# Editing an antibody Fv against a Bdellovibrio BON domain-containing protein

Target: MIKRLIIIFSLTLSSVGFAKTAEDQGRNARDTELTRSIREQIVADQNLSMRAKNITIISKNGLVTLKGAVATNQEQSRVEEIAKKSSGTKSVVNQTEVSTNY

Starting Fv, each chain numbered sequentially: VH: EVQLVESGPALVKPTQTLTLTCSFSGFSLSLSETIDSWIRQPPGKALEWLALIMEIDGLYYITYSSSLKTRLTISKDTSKSQVVLTMTNMDPVDTATYYCARIYYDPGEHVYPLQLWGRGTLVTVSS VL: QPVLTQPPSASGTPGQRVTISCSGSSSDVDVDIDSWYQQVPGTAPKLLIYGKNKRPSGVPDRFSGSKSATSASLAISGLQSEDEADYYCAALDEGLGNKVVFGGGTKLTVL

Predicted structure:
């Protein structure tokens, strides 16, 4: 819970005041299946870090929003690509952050 | 408060398969926070990580110690609040205390610490 | 494949400051040492420090950590007799298949 609230309010890196909350996830079968399909592909990707596998994926009427930390720019591009290529995606808002812990 | 309890046989004969169960009680789950691990410690020796299982949105991601991968299977049953480790072809060198632990991701530090540990269960491998 | 190297032992007298080092293998560039565990003999390990210098609730502020890209240090100030324990560093190796690695442990003796 706290982790998701922090992610929602950590929108300062890319744009001010336009990010949607986790409550924007669509509850219908189409939105739920889109989120699940993207998660399944991310989990299956052998080159993605634990952080990338744990990003927040929000789907509403074909709009996919990605939030959270990834380890590299390559991961950031990869999770966006997975979302864009998923059946039912109309657009992607990538709000992930590249972060290192050194 | 979440509690973890390891259970399984105290004595196993060489070549047998060990099955250990980690039972969780008192926890409130978020799918993004359900990462569980097994660690062992031979008497007087260092901690050795064995496996982890991450549950995200009903999917499982699993990793194993490279040296023990062919002998280990980890699974999770959220309906029973249990994580199970199976280790095949036990040998006296596998005598150790086996721990389960829960990882909670820290989004501020971007790390995966072993936040909660069970008490451990000693498994002796002997004829 | 990373190895986390710790000194096998450390010692100090009550009131002193003691440090315990942990260093990653030179063959792995991106080992992020991310946690320290205390194990009092006969008990389970417990989380002591995570990230750079975060402490779980209940861990006194005389325990502190620092780290760089391939190494980390645990510091104990105001050493007390109950600090006599084994200490382990750990890392998640996100670059090599998301595997956890422990250091070999350091036995701290309080003289």
């Amino acid at each position: 819970m706290i982790k998701r609230l922090i992610i929602i309010f950590s929108l300062t890196l890319s744009s001010v005041g336009f990010a949607k909350t986790a409550e924007d996830q669509g509850r219908n079968a189409r939105d739920t299946e889109l989120t699940r399909s993207i998660r399944e592909q991310i989990v299956a990707d052998q080159n993605l870090s634990m952080r990338a596998k744990n990003i927040t994926i929000i789907s509403k009427n074909g709009l996919v929003t990605l939030k959270g930390a990834v380890a590299t720019n390559q991961e950031q591009s990869r999770v966006e690509e997975i979302a864009k290529k998923s059946s039912g995606t109309k657009s992607v808002v990538n709000q992930t952050e590249v972060s290192t812990n050194y | 408060e979440v509690q973890l309890v390891e259970s399984g046989p105290a004595l196993v004969k060489p070549t047998q398969t060990l099955t250990l169960t980690c039972s969780f009680s008192g926890f409130s789950l978020s799918l993004s926070e359900t990462i569980d691990s097994w660690i062992r410690q031979p008497p007087g020796k260092a901690l050795e990580w064995l496996a982890l299982i991450m549950e995200i949105d009903g999917l499982y991601y699993i990793t194993y110690s490279s040296s023990l991968k062919t002998r280990l299977t980890i699974s999770k049953d959220t309906s029973k609040s249990q994580v199970v480790l199976t280790m095949t072809n036990m040998d006296p060198v596998d005598t150790a205390t086996y721990y389960c632990a829960r990882i909670y991701y820290d989004p501020g530090e971007h790390v995966y610490p072993l936040q909660l540990w069970g008490r451990g269960t000693l498994v002796t491998v002997s004829s | 494949q990373p190895v986390l190297t710790q000194p096998p032992s450390a010692s100090g007298t009550p009131g002193q400051r003691v440090t315990i080092s942990c260093s990653g293998s030179s063959s792995d560039v991106d080992v992020d040492i991310d946690s320290w565990y205390q194990q009092v003999p006969g008990t389970a390990p417990k989380l002591l420090i995570y990230g750079k210098n975060k402490r779980p609730s209940g861990v006194p502020d005389r325990f502190s950590g620092s780290k760089s890209a391939t190494s980390a240090s645990l510091a104990i100030s105001g050493l007390q007799s109950e600090d006599e324990a084994d200490y382990y560093c750990a890392a998640l190796d996100e670059g090599l298949g998301n595997k956890v690695v422990f250091g070999g442990g350091t036995k701290l003796t309080v003289l």

All structures and binding effects here are computed predictions, not measurements.

## Heavy-chain L59→F

L59, in CDR-H2, packs against target R39 and E40. What does an aromatic ring do here?

Prediction: Affinity increases, and this mutant becomes the template. F59 keeps both contacts and adds target R36 and V43, while heavy-chain Y61 leaves target M50. The broader ring probably covers more of the helix surface.

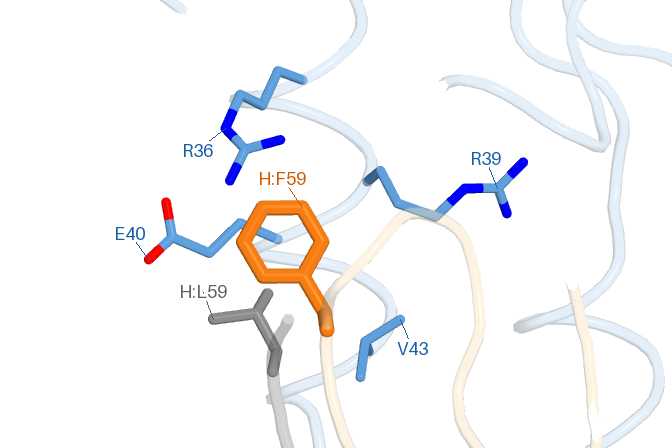
Heavy-chain L59→F (old side chain gray, new orange) beside target R36, R39, E40 and V43 (blue). In every panel, a dashed line is a polar contact in that particular model; the discussion ignores those that don't recur across predictions.

## Heavy-chain I56→H

I56, in CDR-H2, rests on target R39 and N54. Can histidine take its place?

Prediction: A large loss, with no reliable pose. A flat, polar ring may fit poorly where branched isoleucine sits.

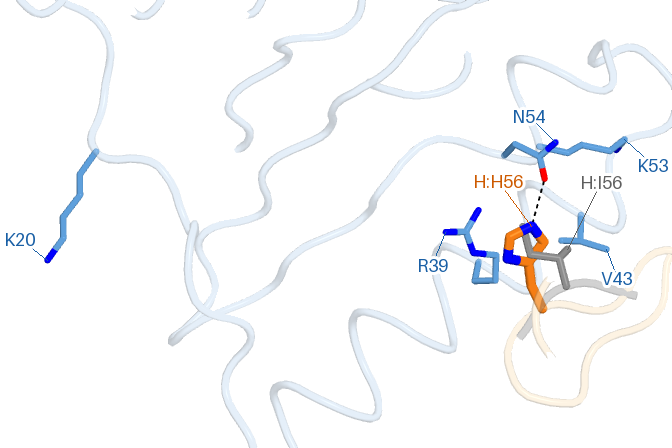
Heavy-chain I56→H near target R39 and N54.

## Heavy-chain S32→F and Y61→K

S32, in CDR-H1, has no lasting target contact; Y61, in CDR-H2, lies against target K53. How does this pair fare?

Prediction: Affinity decreases sharply, and the pose becomes uncertain. K61 might repel target K53, but either edit could be responsible.

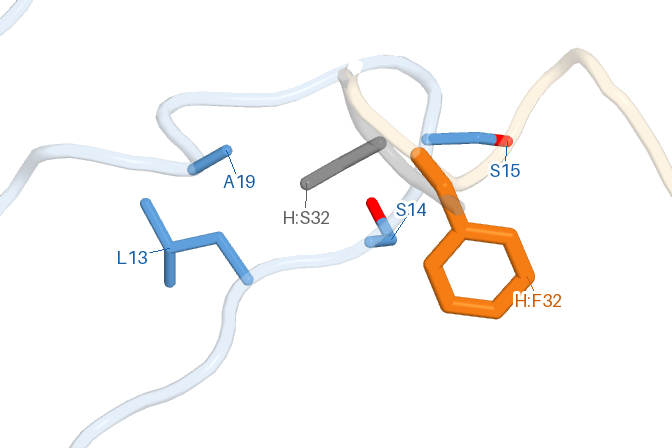
Heavy-chain S32→F, overlaid on the template's pose, near target L13, S14 and S15.

## Light-chain D32→A

D32, in CDR-L1, packs against target N101 and hydrogen-bonds to it. What follows from trimming it?

Prediction: A gain, making this the new template. A32 still touches N101, without the hydrogen bond. Perhaps that bond does not repay the cost of partly burying a charge.

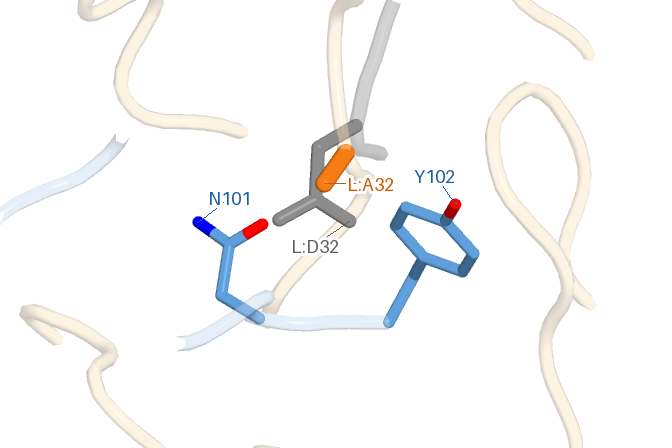
Light-chain D32→A beside target N101 and Y102.

## Heavy-chain I35→L

I35, in CDR-H1, contacts target M50. Does its branching matter?

Prediction: Affinity holds steady, and the template stays. L35 only grazes M50, while light-chain E94 adds contacts with target M50 and R51, possibly compensating.

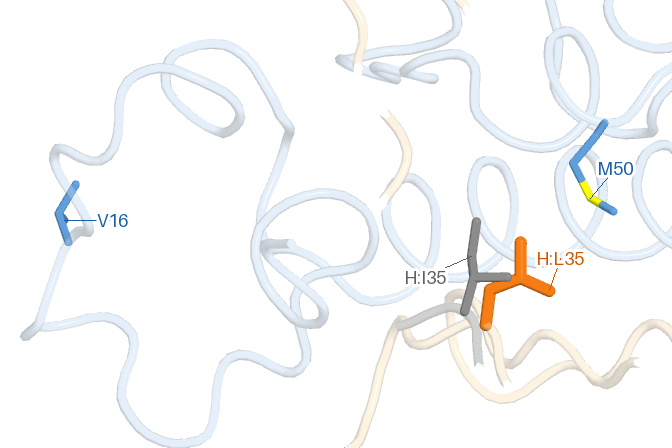
Heavy-chain I35→L near target V16 and M50.

## Heavy-chain E33→L

E33, in CDR-H1, brushes target N54. What if it becomes nonpolar?

Prediction: The edit boosts binding and joins the template. The pose shifts, L33 skims target R4 and N54, and heavy-chain D57 stops packing on target R39. These light contacts explain little; shedding the negative charge may matter more.

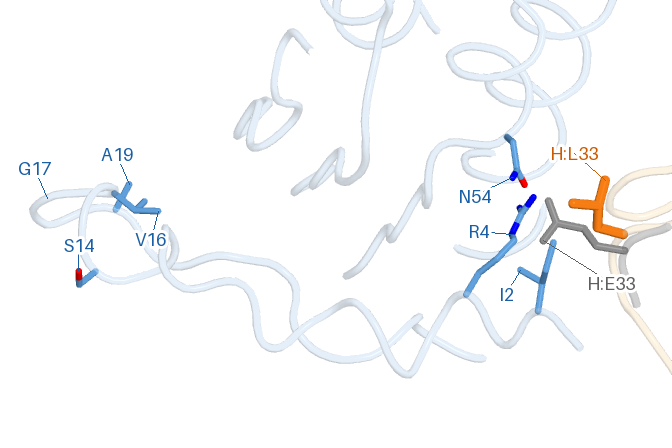
Heavy-chain E33→L near target R4 and N54.

## Heavy-chain I56→L

I56 now touches target R4, R39 and N54. Will an isomer serve?

Prediction: Binding is greatly diminished, and no dependable pose emerges. Since histidine also fares badly, this site probably needs isoleucine's shape as well as its hydrophobicity.

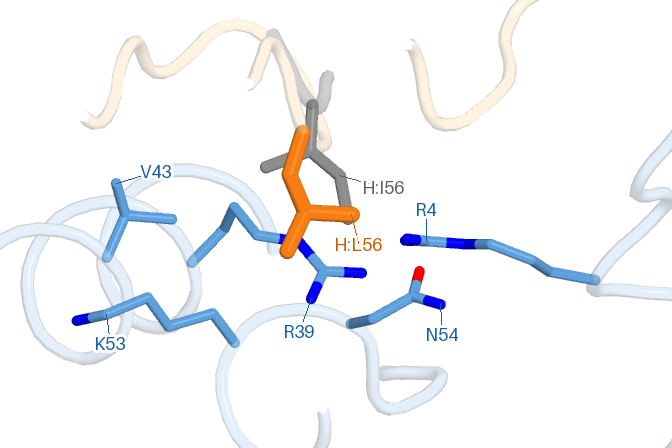
Heavy-chain I56→L, overlaid on the template's pose, near target R4, R39 and N54.

## Heavy-chain M54→W

M54, in CDR-H2, sits against target M50 and K53. How is a bulkier residue received?

Prediction: Affinity decreases, so methionine stays. W54 keeps both contacts and reaches target N54, while heavy-chain I56 trades N54 for target V43. The rigid ring may crowd that sensitive neighbor.

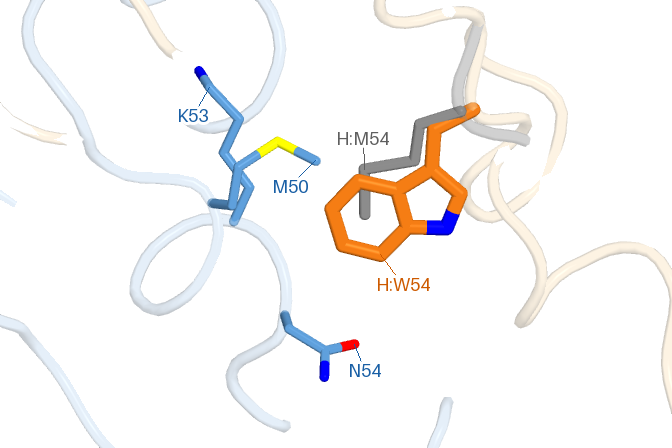
Heavy-chain M54→W beside target M50, K53 and N54, with the template overlaid on the new pose.

## Heavy-chain L31→M

L31, in CDR-H1, makes glancing contact with target I2. What does an unbranched side chain change?

Prediction: A large loss. The pose moves, M31 finds no steady partner, and heavy-chain Y61 picks up target V43. The contacts do not account for so big a drop.

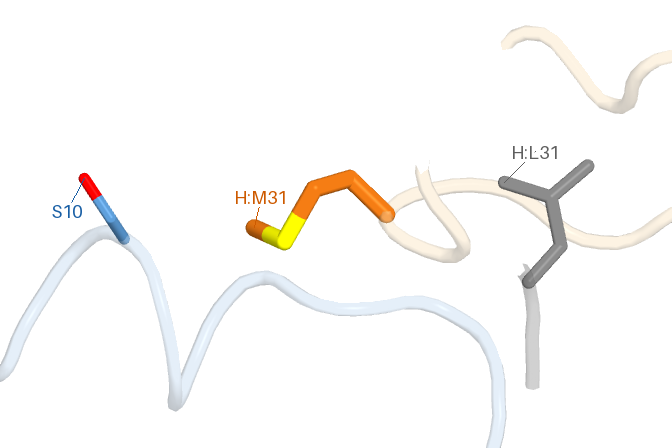
Heavy-chain L31→M near target S10, with the template overlaid on the new pose.

## Heavy-chain F59→R

F59 covers target R36, R39, E40 and V43. How does a positive charge suit this patch?

Prediction: Affinity decreases steeply, leaving the pose unresolved. Arginine could pair with E40, but repulsion from the two target arginines and loss of the ring probably dominate.

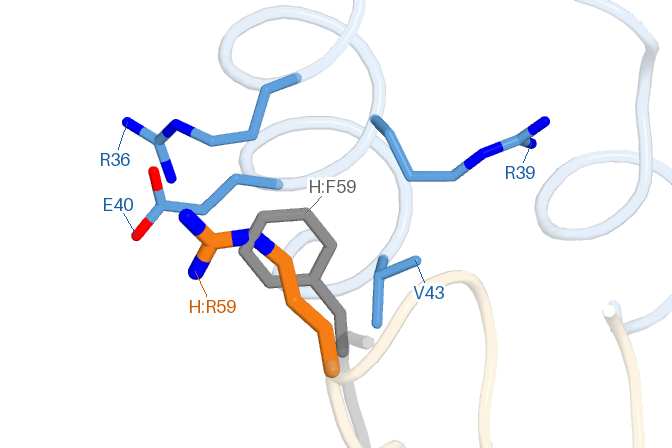
Heavy-chain F59→R, overlaid on the template's pose, near target R36, R39, E40 and V43.

## Heavy-chain S32→P and L114→F

S32 now grazes target R4; L114, in CDR-H3, makes no consistent target contact. What do these peripheral edits do?

Prediction: Together they give a gain, and both enter the template. Neither new residue holds a target contact, the pose shifts, and heavy-chain Y112 loses its hydrogen bond to the target M50 backbone. Altered loop shape might explain the gain, but neither edit can be credited alone.

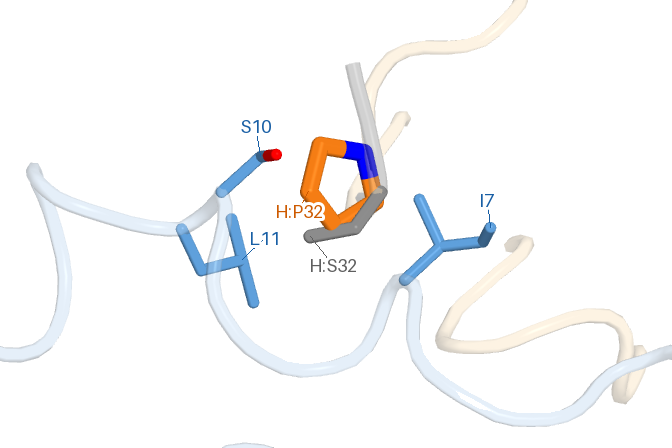
Heavy-chain S32→P near target I7, S10 and L11, with the previous template overlaid on the new pose.

## Heavy-chain P107→I and light-chain E94→Q

P107, in CDR-H3, has no stable target partner. E94, in CDR-L3, packs on target S49 and R51, hydrogen-bonds to the M50 and R51 backbone, and forms a salt bridge with R51. What happens when both change?

Prediction: The pair diminishes binding and is dropped. Q94 keeps only S49 and adds a hydrogen bond to the target N47 backbone; I107 gains no steady contact. Losing the salt bridge is a plausible cause, though removing proline may contribute.

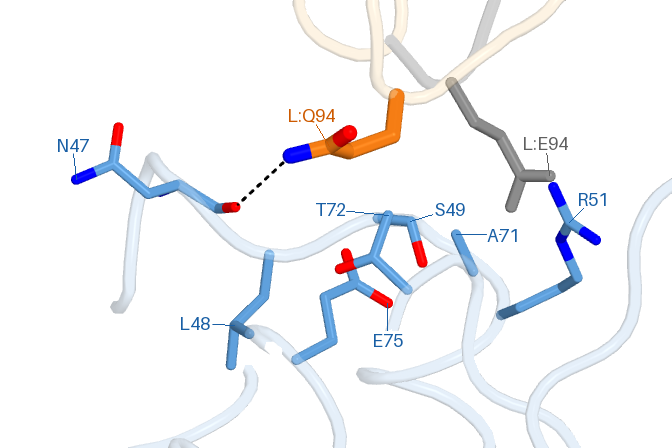
Light-chain E94→Q near target N47, S49 and R51.

## Heavy-chain D57→E

D57, in CDR-H2, forms a salt bridge with target R39. Does a longer acid make a difference?

Prediction: No clear change, so aspartate remains. In a shifted pose, E57 keeps the bridge and packs on target F18 and R39. Charge seems to matter more than length.

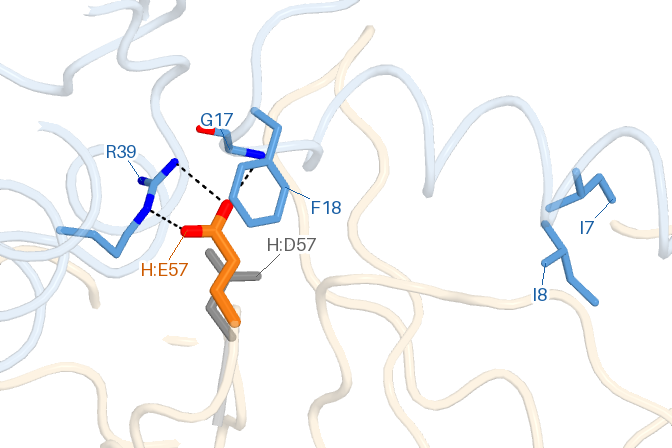
Heavy-chain D57→E beside target F18 and R39.

## Heavy-chain Y112→D and light-chain A32→L

Y112, in CDR-H3, packs on target M50 and hydrogen-bonds to the R51 backbone; A32 lightly touches target N101. How do a smaller acid and a larger hydrophobe combine?

Prediction: The loss is large, with no trustworthy pose. Aspartate probably cannot cover M50 as the ring does, although L32 may share the blame.

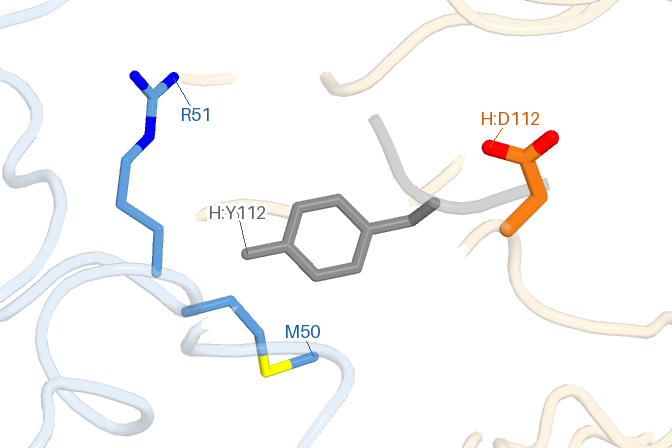
Heavy-chain Y112→D, overlaid on the template's pose, near target M50 and R51.

## Heavy-chain Y112→R and light-chain L92→F

Both Y112 and L92, in CDR-L3, press against target M50. Can they be replaced together?

Prediction: Affinity decreases heavily, and the pose is uncertain. R112 might repel target R51, or F92 might crowd M50. Both mutants lacking Y112 fare badly, but neither isolates its role.

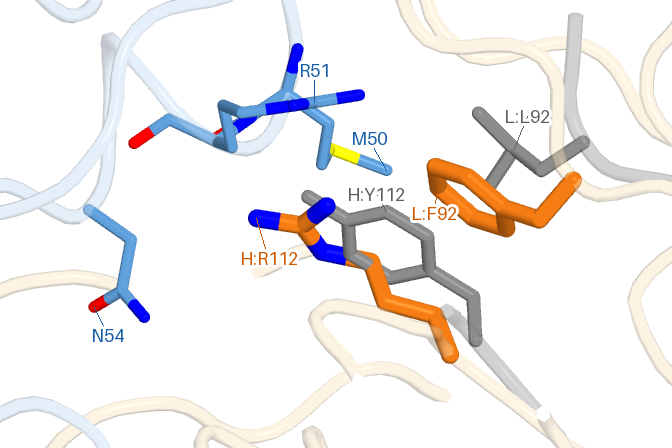
Heavy-chain Y112→R and light-chain L92→F, overlaid on the template's pose, near target M50, R51 and N54.

## Heavy-chain L33→R

L33 just reaches target N54. What does arginine bring?

Prediction: Binding is essentially unchanged, and leucine stays. R33 hydrogen-bonds to N54, and heavy-chain H110 to target S99. Those additions may be offset by R33 lying near the like charge of target R39.

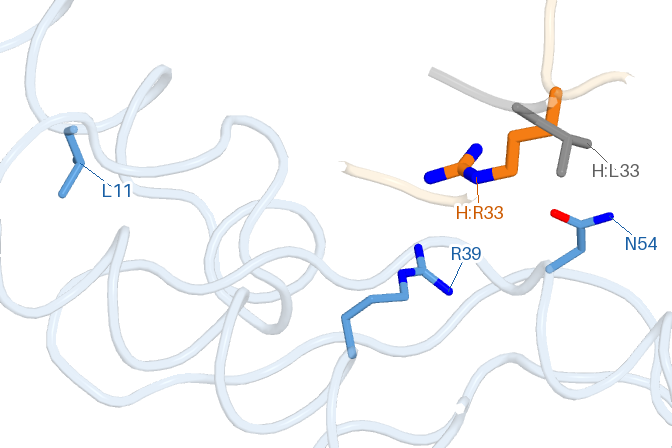
Heavy-chain L33→R near target L11, R39 and N54.

## Heavy-chain S30→E

S30, in CDR-H1, has no persistent target contact. Does a charge here register?

Prediction: Neither gain nor loss, so the template stands. E30 also lacks a partner, probably lying too far away to matter.

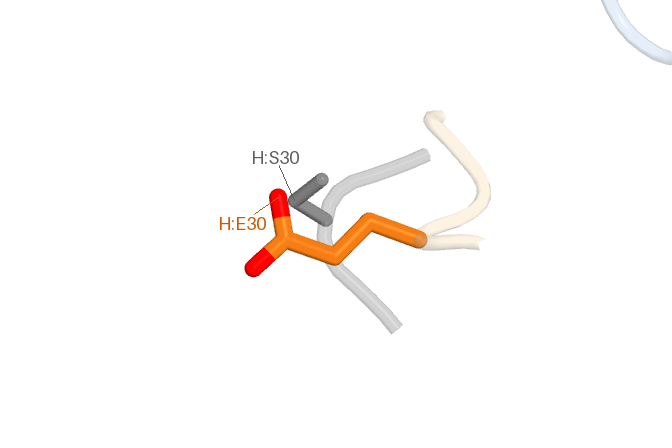
Heavy-chain S30→E, with no target residue close enough to draw.

## Heavy-chain L33→I and light-chain N98→L

L33 skims target N54. N98, in CDR-L3, packs on target S49 and M50 and hydrogen-bonds to the L48 and M50 backbone. What is the effect of both edits?

Prediction: They diminish binding severely, and no credible pose remains. Leucine's side chain cannot form hydrogen bonds, making N98→L the likelier cause, though the edits are not separated.

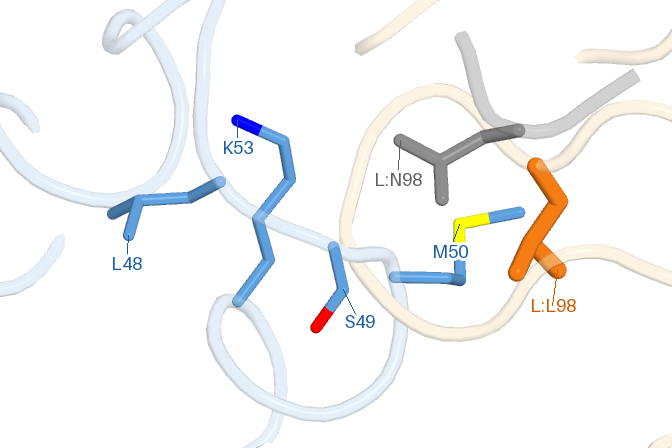
Light-chain N98→L, overlaid on the template's pose, near target L48, S49 and M50.

## The best design

The final template carries heavy-chain S32→P, E33→L, L59→F and L114→F, plus light-chain D32→A. It shows a large predicted gain over the start, with a confidently modelled interface.

Final Fv: VH: EVQLVESGPALVKPTQTLTLTCSFSGFSLSLPLTIDSWIRQPPGKALEWLALIMEIDGFYYITYSSSLKTRLTISKDTSKSQVVLTMTNMDPVDTATYYCARIYYDPGEHVYPFQLWGRGTLVTVSS VL: QPVLTQPPSASGTPGQRVTISCSGSSSDVDVAIDSWYQQVPGTAPKLLIYGKNKRPSGVPDRFSGSKSATSASLAISGLQSEDEADYYCAALDEGLGNKVVFGGGTKLTVL

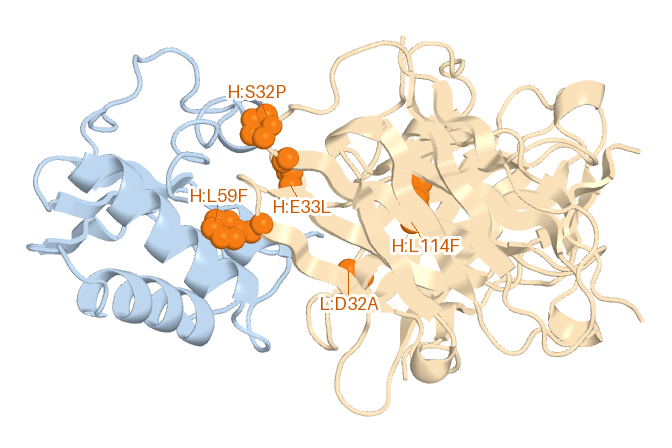
The final complex, with the target pale blue, the binder pale orange and the changed side chains as orange spheres.

## What this target wants

The predictions favor surrounding target M50 with nonpolar and aromatic side chains: heavy-chain L52, M54, Y61 and Y112, and light-chain L92. Beside them, acidic light-chain E94 pairs with target R51, and the amide of light-chain N98 bonds to the target backbone. Evidence for Y61, Y112, L92, E94 and N98 comes from contacts and paired edits only.

Along the target helix from R36 to V43, the predictions favor phenylalanine at heavy-chain 59, isoleucine at 56 and either acid at 57. Near the target's tail, alanine beats aspartate at light-chain 32, while heavy-chain H110 and light-chain K67 and A69 contact target N101 or Y102.

In the heavy chain, the predictions argue against arginine at 59, tryptophan at 54 and glutamate at 33. Even conservative edits need care: I56→L and L31→M both bring large predicted losses.